# Antibody variants against nitrogen regulatory protein P-II

The antibody Fv studied here covers a helical face and an adjoining loop of nitrogen regulatory protein P-II from Methanomicrobiales. All structures and binding outcomes below are computed predictions, not laboratory measurements.

Target sequence: MKKVEAFVRVEKINDVRNAMKAMGHGSMINYDIWYRGTSREINQYNIESLYDFMPKVKVEMVVEDEHVEEIINILCESAFTGNTGDGKIFIIPVEEAIRIQTRENGDMIL

Starting Fv: VH: QVQLVQSGAEVKKPGSSVKVSCKASGGTINLYSAHWVRQAPGQGLEWIGRILPGGGITNYNQKFKGRATITADKSTSTAYMELSSLRSEDTAVYYCARMAPKPFPLLSYWGQGTLVTVSS VL: QIQLTQSPSSLSASVGDRVTITCSASSSDSDAYWYQQKPGKAPKAWIYYTDKLASGVPSRFSGSGSGTDYTLTISSLQPEDFATYYCQQTDNNLLTFGGGTKVEIK

Modelled complex:
Amino acid sequence: MKKVEAFVRVEKINDVRNAMKAMGHGSMINYDIWYRGTSREINQYNIESLYDFMPKVKVEMVVEDEHVEEIINILCESAFTGNTGDGKIFIIPVEEAIRIQTRENGDMIL
Amino acid sequence: QVQLVQSGAEVKKPGSSVKVSCKASGGTINLYSAHWVRQAPGQGLEWIGRILPGGGITNYNQKFKGRATITADKSTSTAYMELSSLRSEDTAVYYCARMAPKPFPLLSYWGQGTLVTVSS
Amino acid sequence: QIQLTQSPSSLSASVGDRVTITCSASSSDSDAYWYQQKPGKAPKAWIYYTDKLASGVPSRFSGSGSGTDYTLTISSLQPEDFATYYCQQTDNNLLTFGGGTKVEIK
Repeated sequence: MKKVEAFVRVEKINDVRNAMKAMGHGSMINYDIWYRGTSREINQYNIESLYDFMPKVKVEMVVEDEHVEEIINILCESAFTGNTGDGKIFIIPVEEAIRIQTRENGDMIL
Repeated sequence: QVQLVQSGAEVKKPGSSVKVSCKASGGTINLYSAHWVRQAPGQGLEWIGRILPGGGITNYNQKFKGRATITADKSTSTAYMELSSLRSEDTAVYYCARMAPKPFPLLSYWGQGTLVTVSS
Repeated sequence: QIQLTQSPSSLSASVGDRVTITCSASSSDSDAYWYQQKPGKAPKAWIYYTDKLASGVPSRFSGSGSGTDYTLTISSLQPEDFATYYCQQTDNNLLTFGGGTKVEIK
């Protein structure tokens, strides 16, 4: 199983949610963050610190391995604008998932 | 591999509508956008709009907003573009195109084109 | 929505010539994409991410650019390179094509 961690534009979060729901991937955590871009982007504008950070929404999902490519495609297609700063996706291995209510573990709790 | 097959040529009168279809094979239409691009005789490519069927997300070129309607049917893997209030300048070849997962975002797959002729 | 200006609109060159096509955006912080189209055929994806060749594209083609100015270059023109080339960019979910550059072989 993998954790999918995506940083998307604030104005795109509803498109992401709707696309995930329509494809049967409704379970997710999201929250507002401040995101600092790469040093290349910062150096390009020659702007010190005050505009380094931009608002994004972080989307977190834990999914079975076989669903990872589908989730990446949904994120890219639904969060895309074509402009610099569309965001990034990180794929992180998950050692174990545990349901608090029952202490059941593994892919079945997802 | 994705293949796109479009409906046949149409001849239309001014003021009518046309609905062009684009059937995809070799993939899930819900996972990637269907784009519509037209080309008038001797002219360049003009993007009309797109649909991401899996979320009902649409984007339109402002020039066609209010006249173009892009839809999709999940059960038949088919995207549609309907253009209303046709004029003679709408005479063009209409293409459907799709992006691949990689490289993204690139219109990697194109249909054969559908000639729509608008004449009185 | 951005404006893309391709130059020249057409050109005629000899086999073996170096050919350069330019594409200028009114504003952009996006990569450029290029398509080749032969008469009576659908466009083909040709260059993506400004400088990457699509599958099957000969190595005599190259792309470059940054900011608002992009180029497609053919290092040694071949007879099969007769076609119209379109640049494309995406801004705020809206795709825009350049006006096209028709390349004719003498």

Numbering is sequential along each chain. Binder residues are labelled VH or VL, and unlabelled residues belong to the target. Each candidate is ranked against the parent sequence, the best design so far, which is replaced only when stated.

## Candidate 1

In CDR-H2, VH Arg50 forms a salt bridge and a hydrogen bond with Glu77 near the like-charged Lys12, while VH Ile57 rests against Asp15. Say whether VH p.Arg50His/p.Ile57Tyr raises binding.

Prediction: It doesn't; modelled binding is flat. The histidine only grazes Glu77, the tyrosine covers Asp15 and Ala19, and VH Lys74 pairs with Glu70. Gains and losses may cancel.

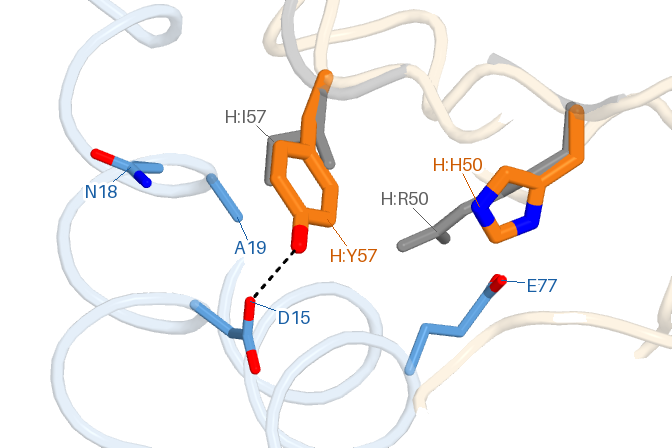
VH p.Arg50His/p.Ile57Tyr, with old side chains in gray overlaid on the new pose, new ones in orange, and target Asp15, Asn18, Ala19 and Glu77 in blue. Each close-up shows one of several predicted models, with close polar atoms joined by dashes; the discussion ignores those that don't recur across predictions.

## Candidate 2

VH Phe104, in CDR-H3, lies against Cys76, Glu77 and Phe80. For VH p.Phe104Leu, indicate the direction of any change in binding.

Prediction: Downward; computed binding deteriorates. Leucine keeps no stable contact, and the VH Arg50 salt bridge disappears. This patch probably needs the reach and flat face of an aromatic ring.

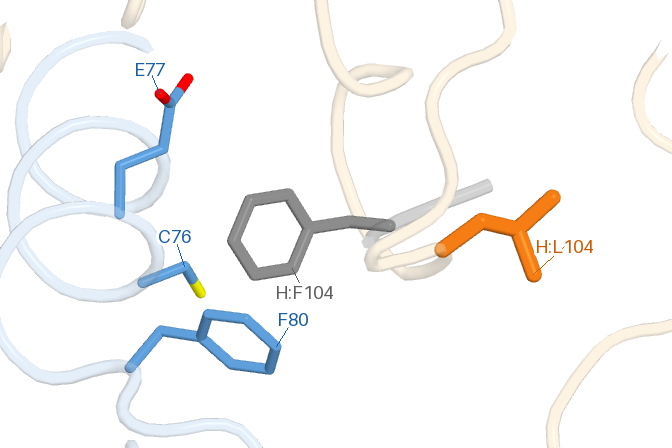
VH p.Phe104Leu beside Cys76, Glu77 and Phe80.

## Candidate 3

VH Ser33, in CDR-H1, hydrogen-bonds to Glu77 through both backbone and side chain. Could VH p.Ser33Gly give a tighter hold?

Prediction: No, the expected hold stays similar. Both bonds vanish, but new contacts may compensate, including VH Pro53 with Glu77 and VH Leu52 with Asp15.

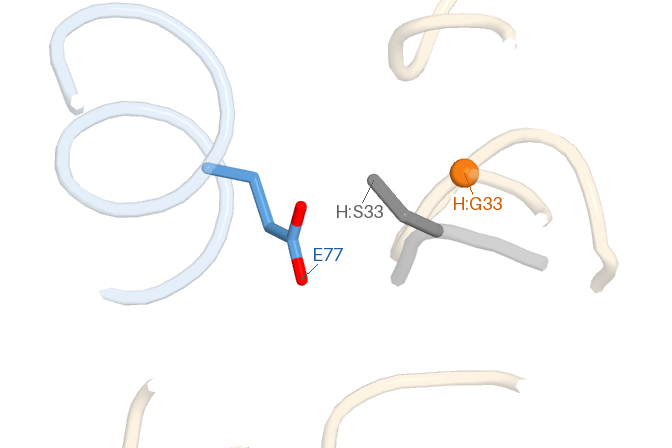
VH p.Ser33Gly beside Glu77.

## Candidate 4

VL Thr90, in CDR-L3, sits against Phe80 and Gly82. Say whether VL p.Thr90Arg raises binding.

Prediction: It doesn't; predicted binding is level. Arginine touches Phe80 and forms a salt bridge with Glu77, but the pose shifts. VH Ser33 and VH Arg50 each lose a hydrogen bond to Glu77, plausibly offsetting the gain.

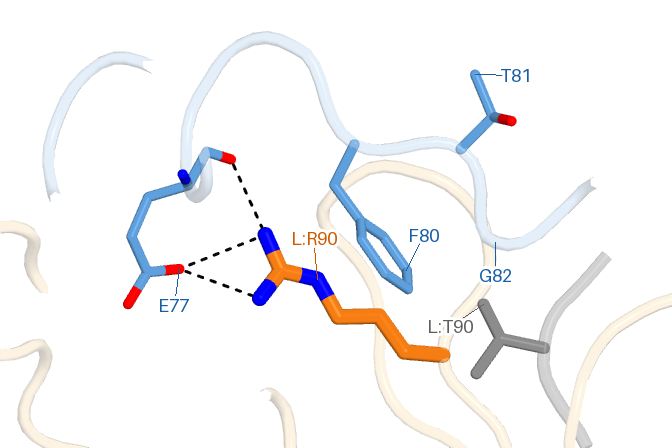
VL p.Thr90Arg with Glu77, Phe80, Thr81 and Gly82.

## Candidate 5

VH Asn30, in CDR-H1, just brushes Met23. In which direction, if any, does VH p.Asn30Arg move binding?

Prediction: The model shows no directional change. Arginine leans on Met23, but this contact from a flexible side chain seems to add little.

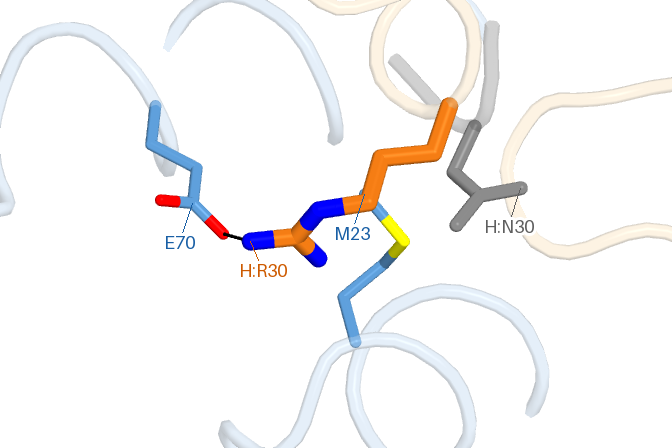
VH p.Asn30Arg near Met23 and Glu70.

## Candidate 6

VH Pro105, in CDR-H3, rests on Phe80. Could VH p.Pro105Trp tighten the hold?

Prediction: No, the modelled hold stays similar. Tryptophan also meets Phe80, while contacts elsewhere are both gained and lost. Extra bulk apparently offers no net benefit.

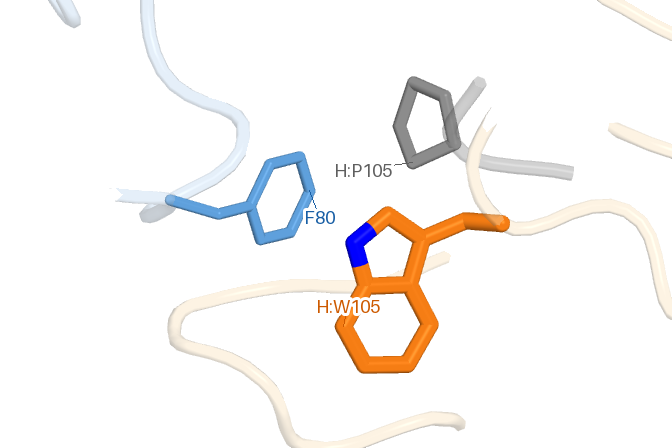
VH p.Pro105Trp beside Phe80.

## Candidate 7

VL Asp31, in CDR-L1, has no lasting contact with the target. Say whether VL p.Asp31Asn raises binding.

Prediction: It doesn't; computed binding is flat. Asparagine finds no partner either, suggesting that this charge matters little.

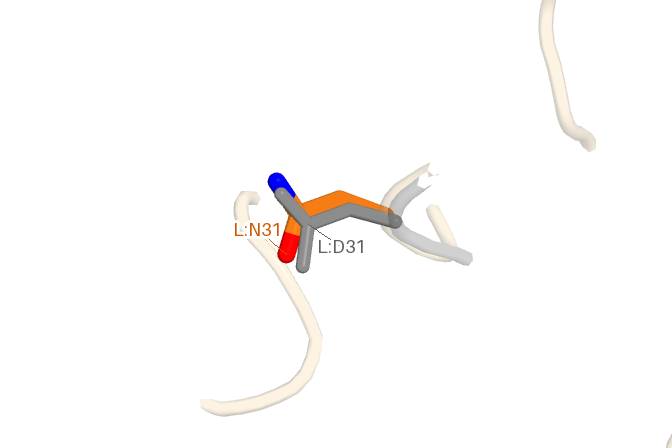
VL p.Asp31Asn, with no target residue close enough to draw.

## Candidate 8

VH Gly54, in CDR-H2, lightly touches Ala19, Ala22 and Met23. For VH p.Gly54Val, indicate the direction of any change in binding.

Prediction: Upward; predicted binding improves. Valine settles against Ala19, and VH Leu31 gains contact with Ile74. A nonpolar side chain probably fills space that glycine leaves empty over this hydrophobic patch. This candidate becomes the parent sequence.

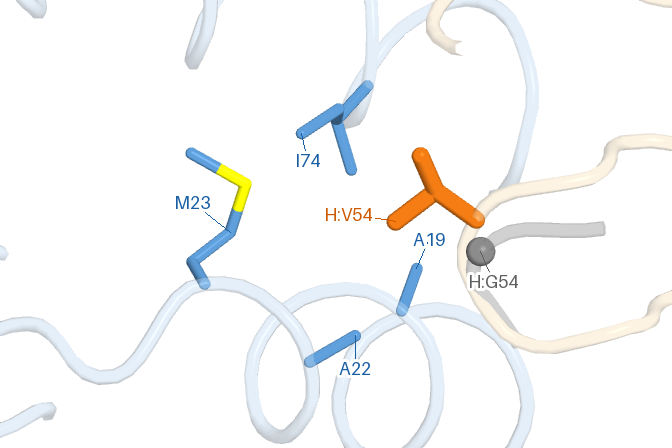
VH p.Gly54Val with Ala19, Ala22, Met23 and Ile74.

## Candidate 9

VL Asn93, in CDR-L3, hydrogen-bonds to Lys12 and pairs backbone to backbone with Thr81. Could VL p.Asn93Ser give a tighter hold?

Prediction: Yes, a tighter hold is expected. Serine keeps both interactions and adds a hydrogen bond to the Phe80 backbone. Its short side chain likely places a hydroxyl at a suitable distance from the loop. The mutation joins the parent sequence.

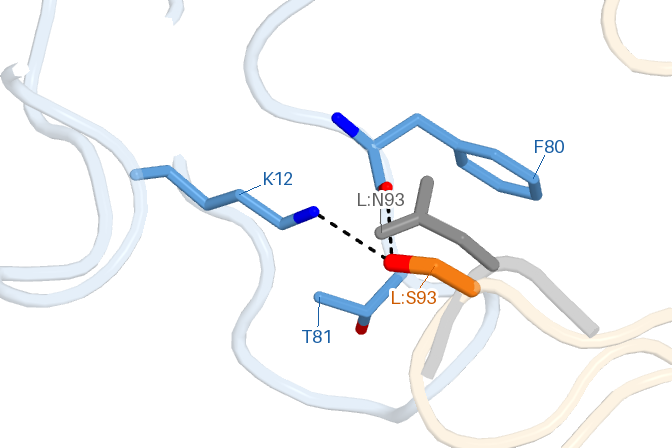
VL p.Asn93Ser with Lys12, Phe80 and Thr81.

## Candidate 10

In CDR-H1, VH Tyr32 lies against Asn73, and VH Ser33 bonds twice to Glu77. Say whether VH p.Tyr32Trp/p.Ser33Ala raises binding.

Prediction: It doesn't; modelled binding is about the same. Tryptophan spans Asn73 and Glu77, while alanine scarcely reaches Glu77. Added packing may balance the lost hydrogen bonds.

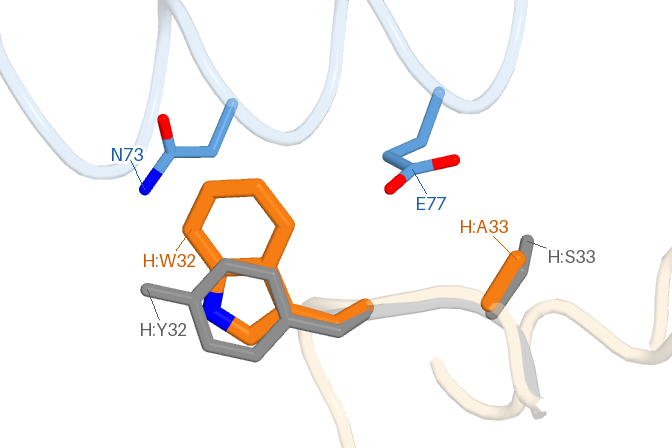
VH p.Tyr32Trp/p.Ser33Ala beside Asn73 and Glu77.

## Candidate 11

VH Met99, in CDR-H3, grazes Glu77, and VL Asp91, in CDR-L3, hydrogen-bonds to Asn83. For VH p.Met99Ser/VL p.Asp91Gln, indicate the direction of any change in binding.

Prediction: Upward; computed binding improves. The new serine hydrogen-bonds to Glu77, while glutamine only skims Thr81 and Asn83. The VH Arg50 salt bridge and the VL Ser93 bond to Lys12 are lost. A hydroxyl may suit the Glu77 carboxylate better than methionine does, but neither mutation is tested alone. Both enter the parent sequence.

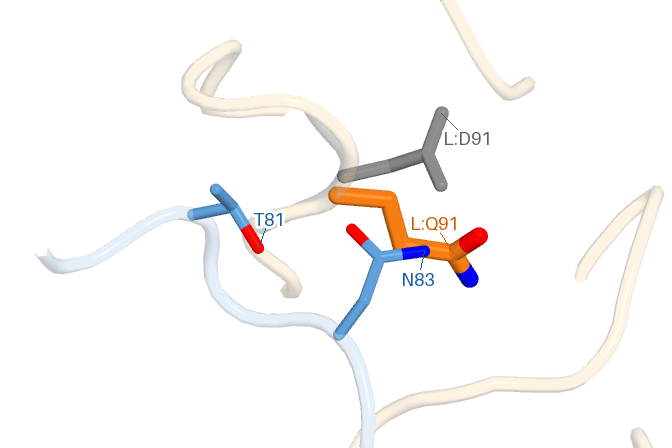
VL p.Asp91Gln near Thr81 and Asn83.

## Candidate 12

VH Arg50 bonds to the Glu77 backbone near Lys12, and VH Ile57 touches Asp15 and Ser78. Could VH p.Arg50Ser/p.Ile57Arg tighten the hold?

Prediction: No, the predicted hold stays similar. Serine makes no stable contact, while the new arginine forms a salt bridge with Asp15 but also lies near Lys12. One polar interaction seems to replace another without relieving the repulsion.

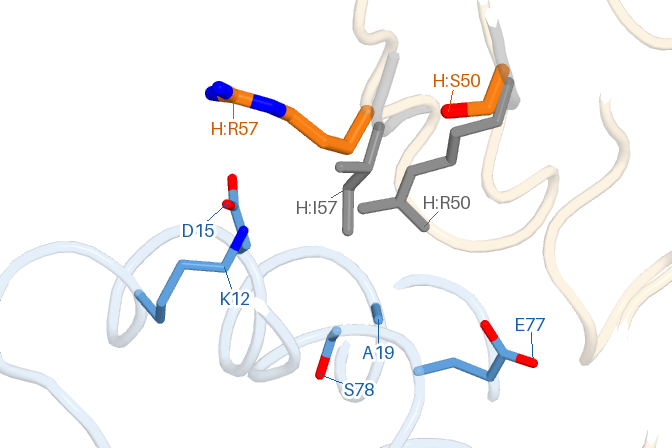
VH p.Arg50Ser/p.Ile57Arg with Lys12, Asp15, Ala19, Glu77 and Ser78.

## Candidate 13

VH Pro105 rests on Phe80, and VL Ser93 bonds to the backbones of Phe80 and Thr81. Say whether VH p.Pro105Met/VL p.Ser93Asn raises binding.

Prediction: It doesn't; it lowers predicted binding. Methionine still meets Phe80. Asparagine contacts Lys12 and Thr81 but lacks the Phe80 bond. Reversing candidate 9 is the likely cause, although methionine may contribute.

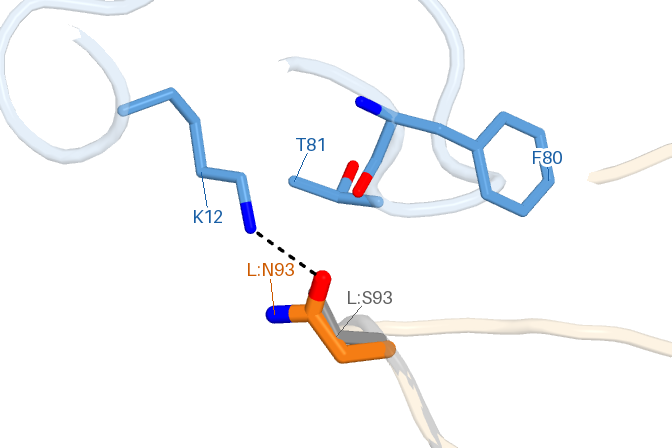
VL p.Ser93Asn with Lys12, Phe80 and Thr81.

## Candidate 14

VH Tyr32 touches Asn73, and VH Phe104 covers Cys76, Glu77 and Phe80. In which direction, if any, does VH p.Tyr32His/p.Phe104Tyr move binding?

Prediction: Downward; modelled binding deteriorates. Histidine only brushes Asn73 and Glu77. The new tyrosine keeps the ring contacts and hydrogen-bonds to Glu77, while VH Ser99 loses its own bond there. Reduced packing or competition for Glu77 could be responsible; the two mutations cannot be separated here.

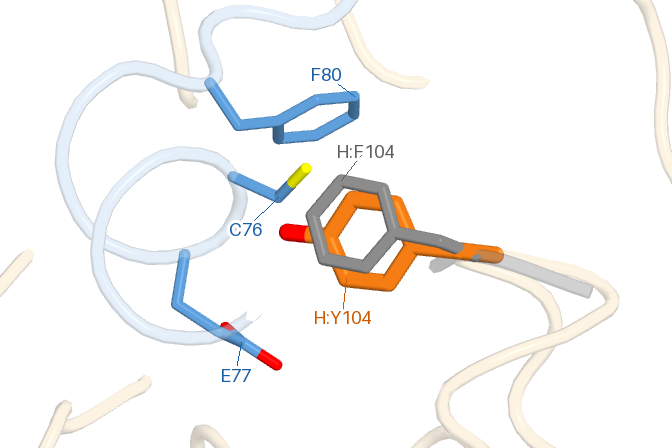
VH p.Phe104Tyr beside Cys76, Glu77 and Phe80.

## Candidate 15

VH Ser33 makes two hydrogen bonds to Glu77. Could VH p.Ser33Arg give a tighter hold?

Prediction: No, a far looser hold is expected. Arginine forms a salt bridge with Glu77, bonds to its backbone and reaches Phe80. However, the bonds from VH Ser99 to Glu77 and VL Asp29 to Asn83 disappear. Since variants with glycine or alanine here are tolerated, crowding is a likelier cause than loss of the hydroxyl.

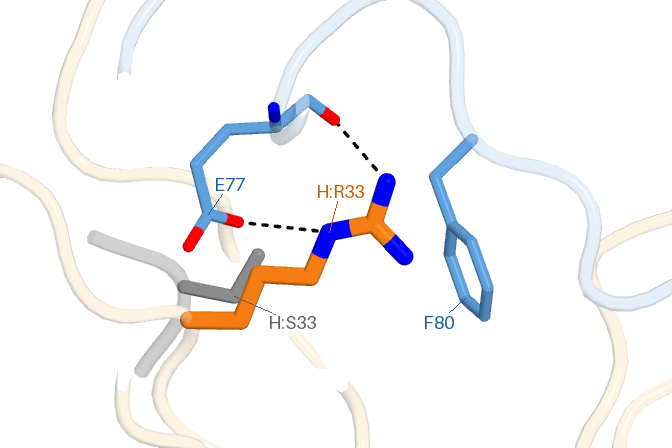
VH p.Ser33Arg beside Glu77 and Phe80.

## Candidate 16

In the current parent sequence, VH Val54 rests on Met23. Say whether VH p.Val54Leu raises binding.

Prediction: It doesn't; computed binding is flat. Leucine reaches Ala22, Met23 and Ile74, but VH Leu31 loses Met23. The larger side chain seems to redistribute packing with no net gain.

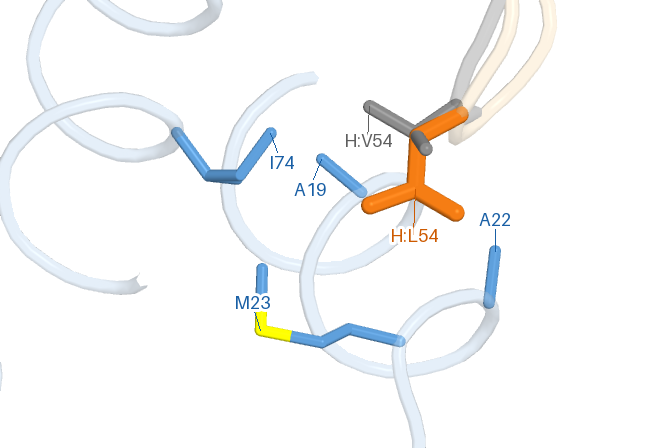
VH p.Val54Leu with Ala19, Ala22, Met23 and Ile74.

## Candidate 17

VL Asp29, in CDR-L1, lies against Asn83, hydrogen-bonds to it and pairs backbones with Thr84. For VL p.Asp29Ile, indicate the direction of any change in binding.

Prediction: Sharply downward; predicted binding is far weaker. Isoleucine makes no lasting contact, and VL Ser30 and VL Thr90 both lose Gly82. A nonpolar side chain cannot replace the bond to Asn83, which probably steadies the neighbouring contacts.

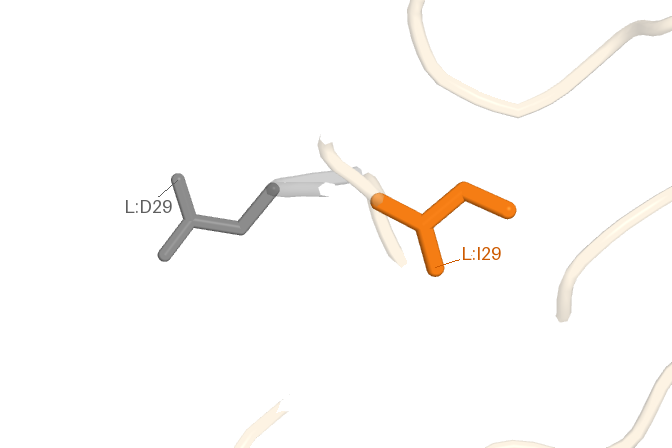
VL p.Asp29Ile, with the old binder overlaid on the new pose and no target residue close enough to draw.

## What the target wants from a binder

Candidate 11 is the best overall, carrying VH p.Gly54Val/p.Met99Ser and VL p.Asp91Gln/p.Asn93Ser. Its predicted binding ranks far above the start, with moderate confidence in the modelled interface.

Final Fv: VH: QVQLVQSGAEVKKPGSSVKVSCKASGGTINLYSAHWVRQAPGQGLEWIGRILPVGGITNYNQKFKGRATITADKSTSTAYMELSSLRSEDTAVYYCARSAPKPFPLLSYWGQGTLVTVSS VL: QIQLTQSPSSLSASVGDRVTITCSASSSDSDAYWYQQKPGKAPKAWIYYTDKLASGVPSRFSGSGSGTDYTLTISSLQPEDFATYYCQQTQNSLLTFGGGTKVEIK

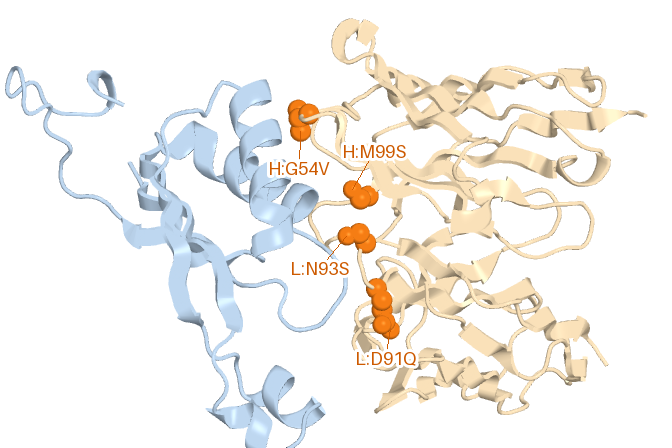
The final complex, with the target pale blue, the binder pale orange and side chains that differ from the start as orange spheres.

Around Glu77, the predictions favor phenylalanine at VH 104, spanning Cys76, Glu77 and Phe80, and a small residue at VH 33. Serine at VH 99 supplies another hydrogen bond, though its benefit is shown only together with VL Gln91. Over the hydrophobic patch around Ala19 and Met23, they favor valine or leucine at VH 54.

Along the loop from Phe80 to Thr84, they favor short polar side chains, notably VL Asp29 and VL Ser93, supported by backbone pairing. They argue against leucine at VH 104, arginine at VH 33 and isoleucine at VL 29. New salt bridges alone bring no predicted gain in this series, so the favored side chains are those that add a contact while leaving their neighbours in place.